The target was a DUF4390 domain-containing protein from Wenzhouxiangella.

Target sequence: MSACTADPDLHGHLRLIDPEPHWRGEVLGIRAGIDFEPGPRVIEALDHGVTIPIRFQSRIGPPLRRLPITDDPRSHRFEIRYLPLIRHYELTDLRSGEQTSYPRLAMVRDALAQPRWMETRHRDRHSGGSGWRLQARVEIDRKRLPSPMRLPVWFDRNWGLGDDWHTWKPEEYGGQ

Starting minibinder sequence: DEVYSDELLEYLLEFLQRAIREFNARRRRNGGGSSEEDRRIRRFMLEEFREFLRAYRERQRRR

Folding the sequences together gives this model.
Amino acid sequence: MSACTADPDLHGHLRLIDPEPHWRGEVLGIRAGIDFEPGPRVIEALDHGVTIPIRFQSRIGPPLRRLPITDDPRSHRFEIRYLPLIRHYELTDLRSGEQTSYPRLAMVRDALAQPRWMETRHRDRHSGGSGWRLQARVEIDRKRLPSPMRLPVWFDRNWGLGDDWHTWKPEEYGGQ
Amino acid sequence: DEVYSDELLEYLLEFLQRAIREFNARRRRNGGGSSEEDRRIRRFMLEEFREFLRAYRERQRRR
């Protein structure tokens, strides 16, 4: 990836690592790491005090229909910010409230890459419709950026980091 | 989160100014035409820039 040096528009990515559906009791989740590699513009923003918001998204429903994104307070969200007084990067898990500081951004990226179970809000093995598909992805939560950034980032490839929807059929996630 | 440091405020002003320039440059490359949607987006960004610049100047005056 980093061998492509002629086009700066190819820098950066954000995606799930080996996402796997996994039930915990009656709650369906995705076990995955998060591969976050910010490009230079995102690193610049972070170093100047912009908090970088990352969110895990999921949806479930019938095939071939546009499904609503669930903005669930239980969805997993993370924030990365730079603490200039101590020259550390802080990773906050907004679901648990856990905050951990690291002296280098690469260590935050390593922490995000560790596999974790992320709830999808589907709560009953038997309540879904036949043939429903599970989808999940991760993205920069552009709606939570500072207000002057919110519109321009929709036209800026540096801020549109996220993966395509990963899709599982019922036999793959244990549904109907 | 309502209170931005001076460094962050300056960055956000520069970010927005750069975004406006890049939006205008992209429009010129695409044949110079200006749709009503493009004009609306540009006006929105200019209004946001003016509001933020006013807030920044007022904050500097109180220091």
């Amino acid at each position: 990836m980093s061998a492509c040096t002629a086009d700066p528009d190819l820098h950066g990515h954000l995606r799930l690592i080996d996402p796997e559906p996994h039930w915990r009791g009656e709650v369906l989740g995705i076990r995955a790491g998060i591969d976050f590699e910010p490009g230079p513009r995102v690193i610049e923003a972070l170093d100047h005090g912009v908090t970088i918001p990352i969110r895990f998204q999921s949806r479930i429903g019938p095939p071939l229909r546009r499904l609503p994104i669930t903005d669930d307070p239980r969805s997993h969200r993370f924030e990365i910010r730079y603490l200039p007084l101590i020259r550390h990067y802080e990773l906050t898990d907004l679901r648990s409230g856990e905050q951990t500081s690291y002296p280098r951004l690469a260590m935050v990226r390593d922490a995000l890459a560790q596999p974790r179970w992320m709830e999808t809000r589907h709560r009953d093995r038997h309540s879904g419709g036949s043939g429903w598909r599970l989808q999940a992805r991760v993205e920069i939560d552009r709606k939570r950026l500072p207000s002057p950034m919110r519109l321009p980032v929709w036209f800026d490839r540096n801020w549109g980091l996220g993966d395509d929807w990963h899709t599982w059929k019922p036999e793959e996630y244990g549904g109907q | 989160d309502e209170v931005y440091s001076d460094e962050l405020l300056e960055y956000l002003l520069e970010f927005l100014q750069r975004a406006i320039r890049e939006f205008n440059a992209r429009r010129r490359r695409n044949g110079g035409g200006s749709s009503e949607e493009d004009r609306r987006i540009r006006r929105f960004m200019l209004e946001e820039f003016r509001e933020f610049l006013r807030a920044y100047r007022e904050r500097q005056r109180r220091r």

All structures and binding effects described here were predicted by computation rather than measured.

The first design carried Y11V/A19L/F52M. In the starting binder, Y11 lay against target E44, A45, H48 and V50, while A19 touched target P152 and F52 touched target P148. Predicted affinity decreased sharply, and no reliable complex could be modelled. Valine probably could not fill the tyrosine's broad site, although the other mutations may have contributed.

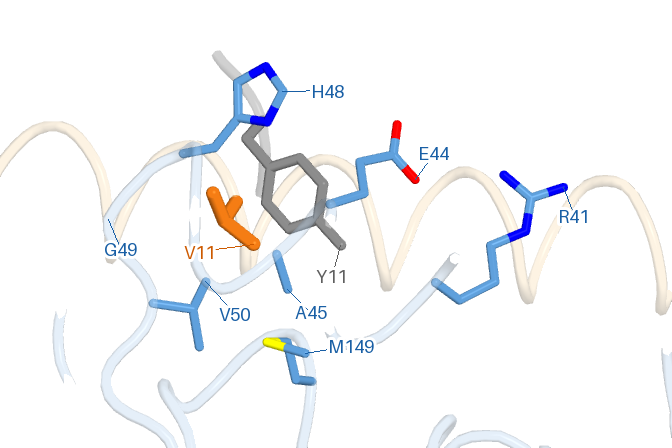
Y11V laid onto the parent's pose near target E44, A45, H48 and V50, with the old side chain gray, the new one orange and target residues blue. Each close-up shows one of several predicted models, with close polar atoms joined by dashes; the text follows the consensus of the predictions, so the two can differ.

L8Q/E48L changed a leucine in the binder's first helix that contacted target G49 and V50, and a glutamate in its second helix that rested on target P148. Predicted affinity was essentially unchanged, so the starting binder remained the parent. Q8 gave up V50 but hydrogen-bonded to the G49 backbone, and L48 still met P148. Binder R26 lost a hydrogen bond, so gains and losses may have cancelled.

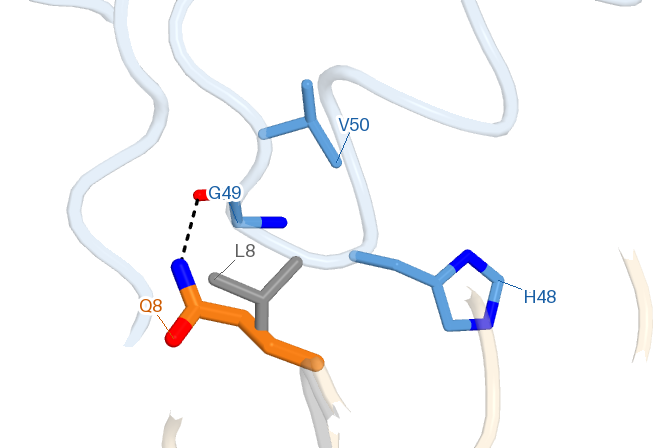
L8Q beside target H48, G49 and V50.

In F15H/L16I/E48Q, the original F15 covered target M149 and P152, and both L16 and E48 touched target P148. This design fell far behind in the prediction and had no dependable pose. Putting a polar histidine against methionine and proline was a plausible cause, though it could not be separated from the other changes.

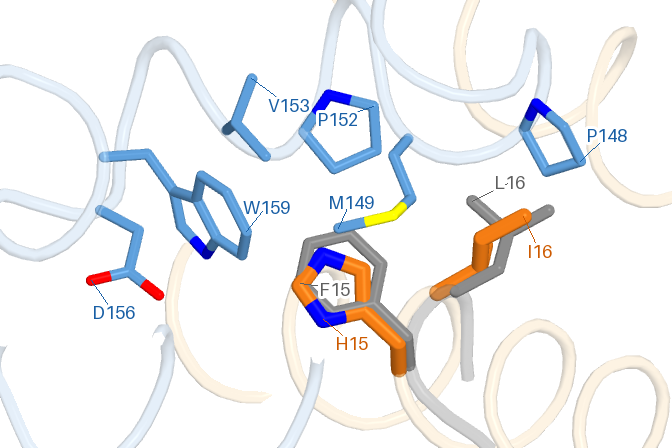
F15H and L16I near target P148, M149 and P152.

E7R/R18I/E48Q altered E7, which leaned on target H48, along with E48 at target P148 and R18, which formed a salt bridge to target E44 while lying against the like-charged R41. A weaker binder was expected. R7 kept the H48 contact, but I18 had no lasting partner and Q48 only grazed target S147 and P148. Those looser contacts may explain the decline.

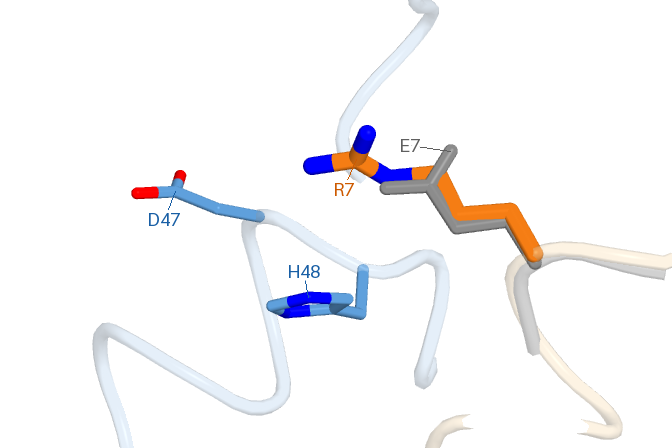
E7R beside target D47 and H48.

L8F/R18Q/F52I replaced binder residues touching target G49 and V50, R41 and E44, and P148, respectively. The prediction put it about level with the parent, which was retained. F8 reached target V50 and P146, I52 stayed on P148, and Q18 merely brushed R41. The salt bridge thus seemed dispensable here, perhaps because an unfavorable pairing of arginines disappeared with it.

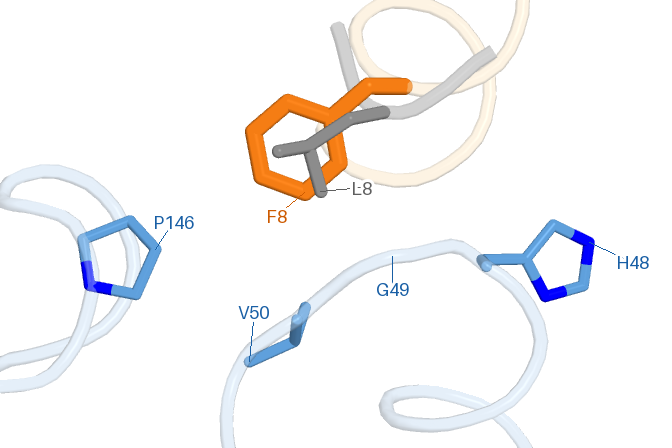
L8F near target G49, V50 and P146.

F15V/E48Q exchanged the phenylalanine on target M149 and P152 and the glutamate on target P148. Predicted affinity decreased. V15 touched the same residues and Q48 hydrogen-bonded to target S147, but binder E7 and L8 lost their hold on target H48, G49 and V50. A small valine probably covered the hydrophobic patch less fully than the ring had.

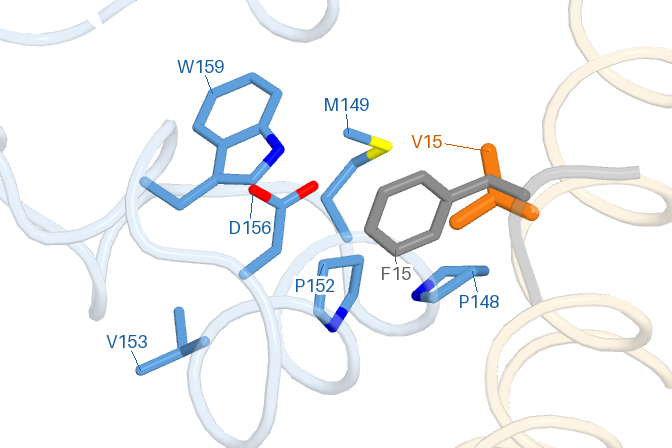
F15V near target M149, P152 and V153.

F15M/R26Q paired another substitution over target M149 and P152 with removal of the arginine that hydrogen-bonded to the backbone of target F155. It came out behind in the prediction. M15 reached only M149, and Q26 made no persistent contact. Either loss could have mattered, but a flexible hydrophobic chain appeared to be a poor substitute for phenylalanine.

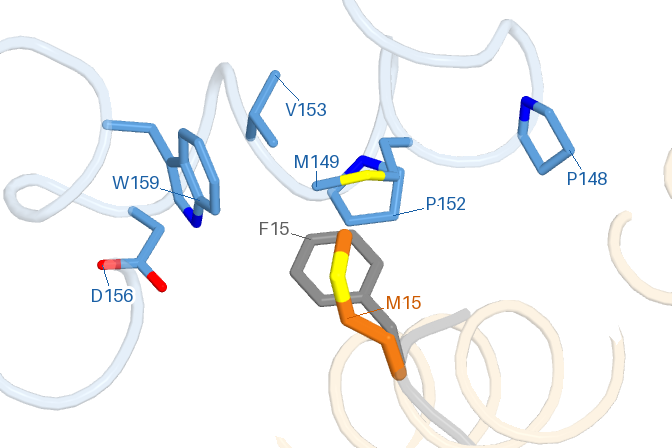
F15M near target M149 and P152.

E7R/F44E/F52I changed binder residues lying against target H48, L151 and P148, respectively. Predicted affinity increased, and this design became the parent. R7 kept H48 and added a hydrogen bond to the backbone of target D47, while binder E44 and I52 preserved the earlier contacts. Arginine may suit this acidic stretch of the target, but E7R had also appeared in a design predicted to be weaker, so the credit belonged to the combination.

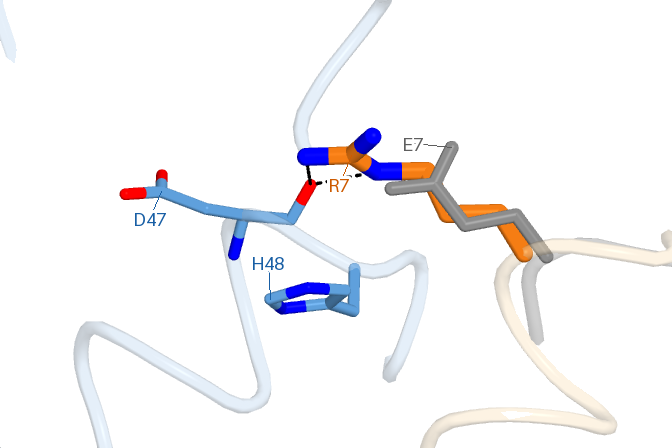
E7R next to target D47 and H48.

On this parent, E2P/R7K/R18D altered the loop residue E2, which had no steady partner, R7 at target D47 and H48, and R18 at target R41 and E44. The design was expected to bind more weakly. K7 retained H48 without the backbone hydrogen bond, and neither P2 nor D18 engaged the target. The lost polar contacts, and perhaps a negative charge near target E44, were likely costs.

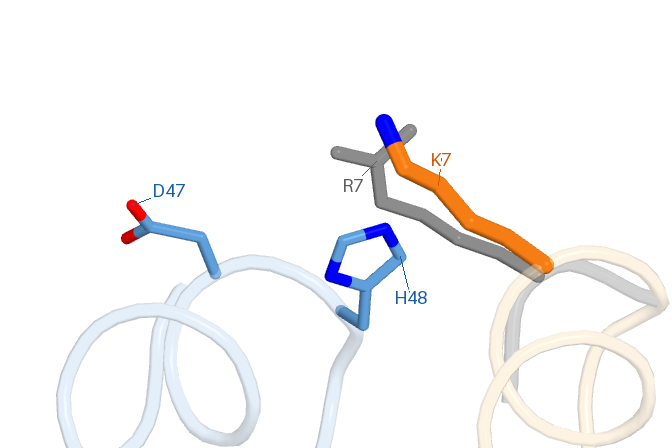
R7K beside target D47 and H48.

L8K/L12I/I41L involved L8 on target V50, L12 on target P148 and M149, and I41 on target L151 and F155. The prediction showed a large drop in affinity. K8 touched G49 and V50 and I12 kept the leucine's partners, but L41 lost F155 and binder L16 left P148. These modest shifts did not readily explain so large an effect.

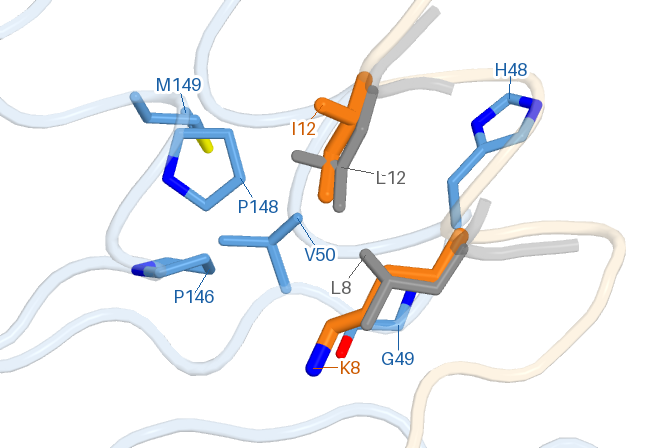
L8K and L12I near target G49, V50, P148 and M149.

L12T/L16I changed two leucines a helical turn apart, both touching target P148, with L12 also on M149. The result was expected to be a much weaker binder. T12 lost M149, and I16 only skimmed target P148 and P152. Both new residues branch close to the backbone, which may have reduced their reach and made the helix less stable.

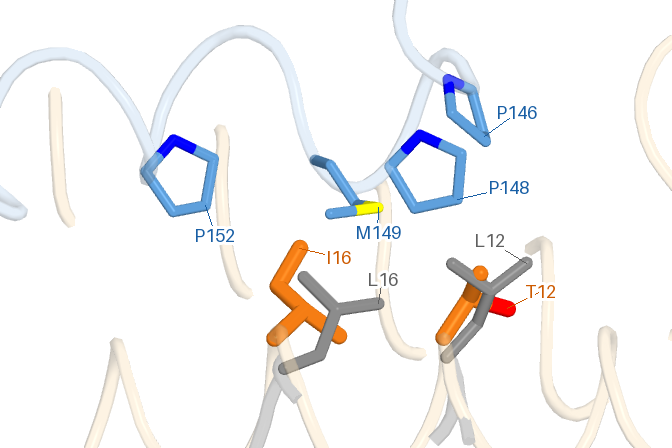
L12T and L16I near target P148, M149 and P152.

Y11A/R18V removed the tyrosine spanning target E44, A45, H48 and V50 and the arginine beside target R41 and E44. Predicted affinity fell steeply, leaving no trustworthy pose. Since R18Q had been tolerated in an earlier combination, loss of the tyrosine ring was the stronger suspect.

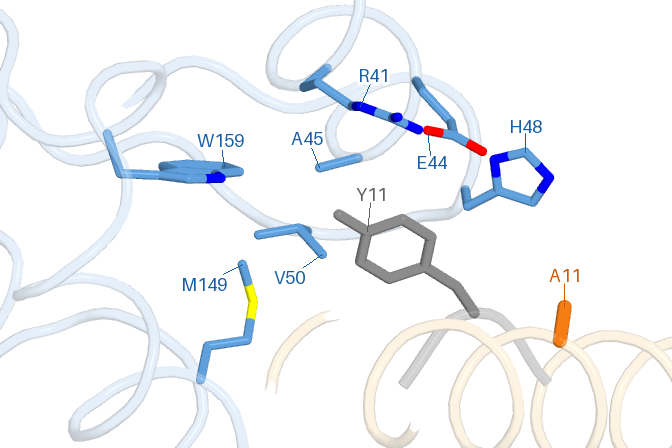
Y11A laid onto the parent's pose near target E44, A45, H48 and V50.

L8Q/L12F replaced the leucine on target V50 and the one on target P148 and M149. It came out ahead in the prediction and was adopted as the parent. Q8 hydrogen-bonded to the backbone of target G49, while F12 extended across V50, P146, P148 and M149. L8Q had been part of a neutral design before, which suggested, without proving, that the wider hydrophobic coverage by F12 drove the gain.

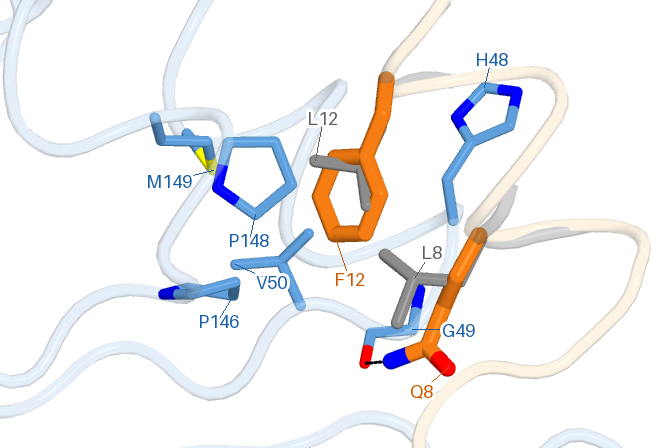
L12F and L8Q near target G49, V50, P146, P148 and M149.

F12H/F15L/E48Q changed that new phenylalanine spanning target V50 to M149, together with F15 on target M149 and P152 and E48 on target P148. Predicted affinity decreased greatly. H12 held only P148, although L15 kept M149 and P152 and Q48 hydrogen-bonded to the backbone of target S147. The added polar contact apparently could not repay the loss of both phenyl rings from this nonpolar surface.

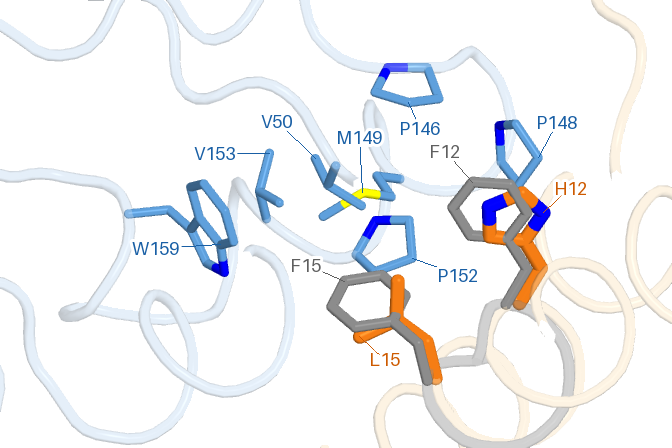
F15L and F12H near target V50, P148, M149 and P152.

Next came Y11R/I41T/E44S. Binder Y11 now contacted target M149 as well as E44, A45, H48 and V50, binder I41 touched target L151 and F155, and binder E44 touched L151. The design trailed far behind in the prediction, with no credible complex. Even with an acidic target residue nearby, arginine seemed unable to replace the aromatic ring, though the more polar T41 could also have hurt.

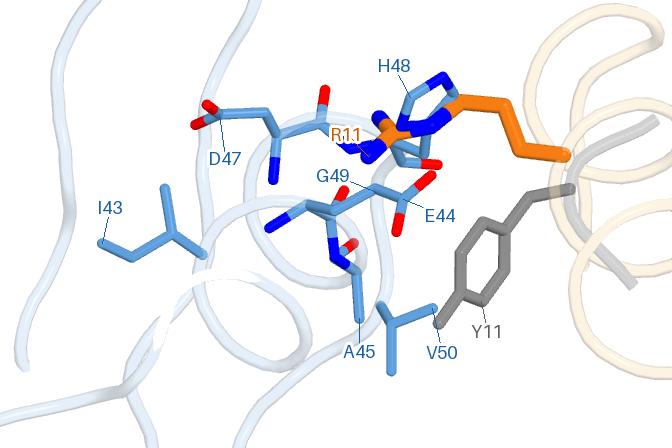
Y11R laid onto the parent's pose near target E44, A45, H48 and V50.

F12R/R26F exchanged the ring on target V50, P146, P148 and M149 and an arginine that by now only grazed target F155. A far weaker binder was predicted, and its placement was uncertain. The likeliest reason was the charge at position 12, which would have faced nonpolar side chains unable to offset its loss of water.

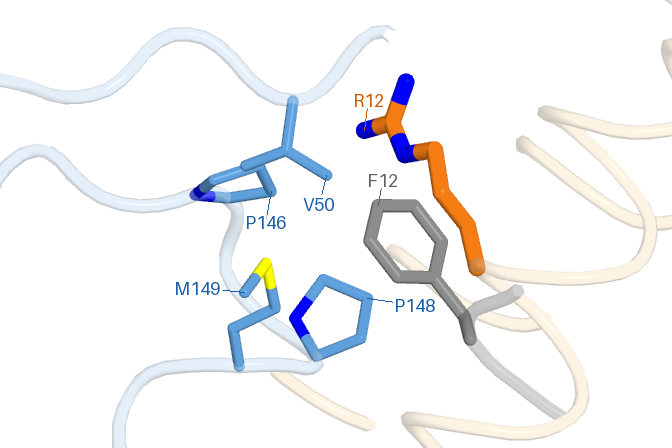
F12R near target V50, P146, P148 and M149.

Y11Q/F12W altered adjacent aromatics, with Y11 centered on target A45 and H48 and F12 on target P148 and M149. Predicted affinity decreased heavily, and no convincing pose emerged. Tryptophan may have been too bulky, but every earlier design lacking Y11 had also lost its pose, so Y11Q alone might have been enough.

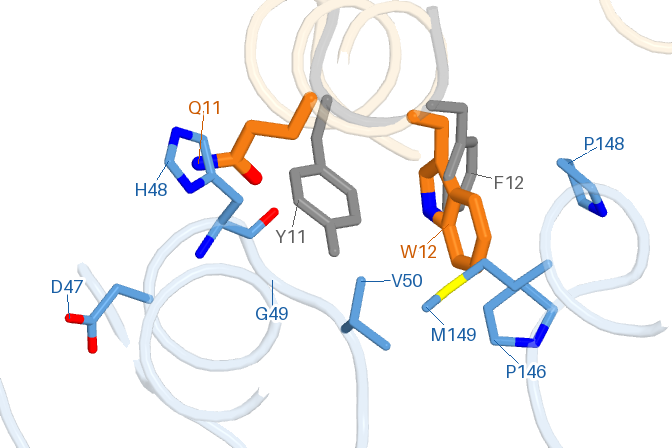
F12W and Y11Q laid onto the parent's pose near target H48, V50, P148 and M149.

L16S/R26M replaced the leucine touching target P148 and the arginine at the edge of target F155. The prediction showed little difference, and the parent stayed. Both new residues made only glancing contact, while binder E22 gained a salt bridge to target R41 and binder M45 settled on target L151 and F155. Position 16 therefore seemed not to need bulk, and the earlier L16I results may have reflected branching or the accompanying mutations.

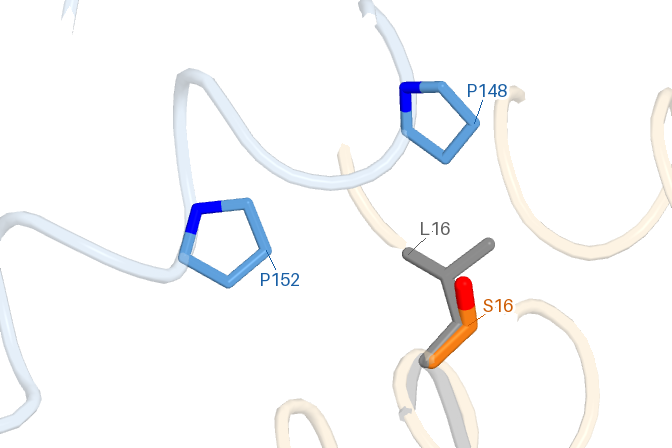
L16S near target P148 and P152.

Y4F/E48I changed a loop tyrosine that lay on target P146 and P148 and hydrogen-bonded to the S147 backbone, plus the glutamate on P148. This design was expected to be a stronger binder and was kept. F4 retained both prolines, binder E2 took over hydrogen bonding to S147, and I48 spread across target P148, L151 and P152. That added hydrophobic contact plausibly helped, but an earlier design with E48L had been neutral, so side-chain shape or Y4F probably mattered too.

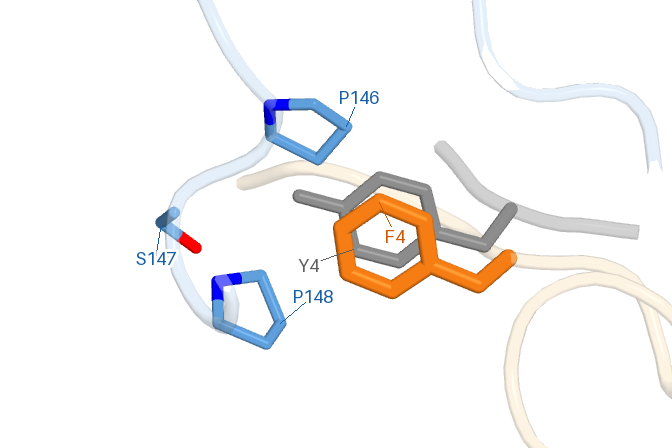
Y4F beside target P146, S147 and P148.

This was the best design overall, carrying Y4F/E7R/L8Q/L12F/F44E/E48I/F52I. Its interface was modelled with confidence, and its predicted affinity was far above that of the starting binder.

Final sequence: DEVFSDRQLEYFLEFLQRAIREFNARRRRNGGGSSEEDRRIRREMLEIFREILRAYRERQRRR

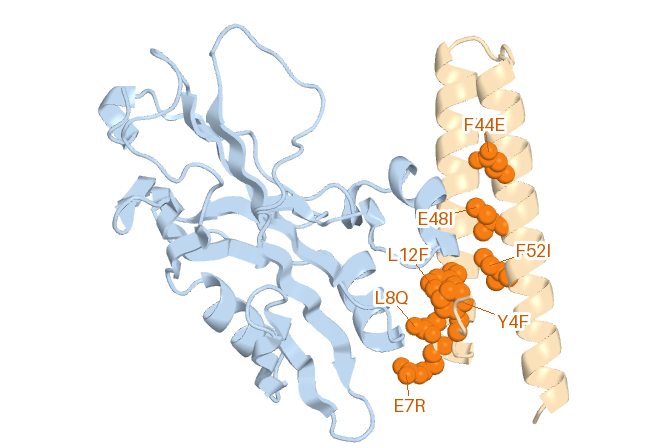
The final complex, with the target pale blue, the binder pale orange and side chains that differ from the start shown as orange spheres.

Taken together, the predictions favored an aromatic core on the binder's first helix: tyrosine at 11 against target E44, A45 and H48, phenylalanine at 12 on target P146, P148 and M149, and phenylalanine at 15 over target M149, P152, V153 and W159. Around it, they favored F4 on the target's prolines, I48 on target P148, L151 and P152, and I41 near target F155. At the rim, R7 and Q8 supplied hydrogen bonds to the backbone of target D47 and G49. Binder positions 16, 18, 26, 44 and 52 each accepted some substitution.

Because mutations always came in groups, these preferences remained inferences. The predictions argued most consistently against replacing Y11 or F15, and against polar or charged side chains at position 12. They also disfavored designs that put branched residues such as isoleucine at 12 or 16, or that gained a peripheral hydrogen bond while giving up hydrophobic coverage in the core.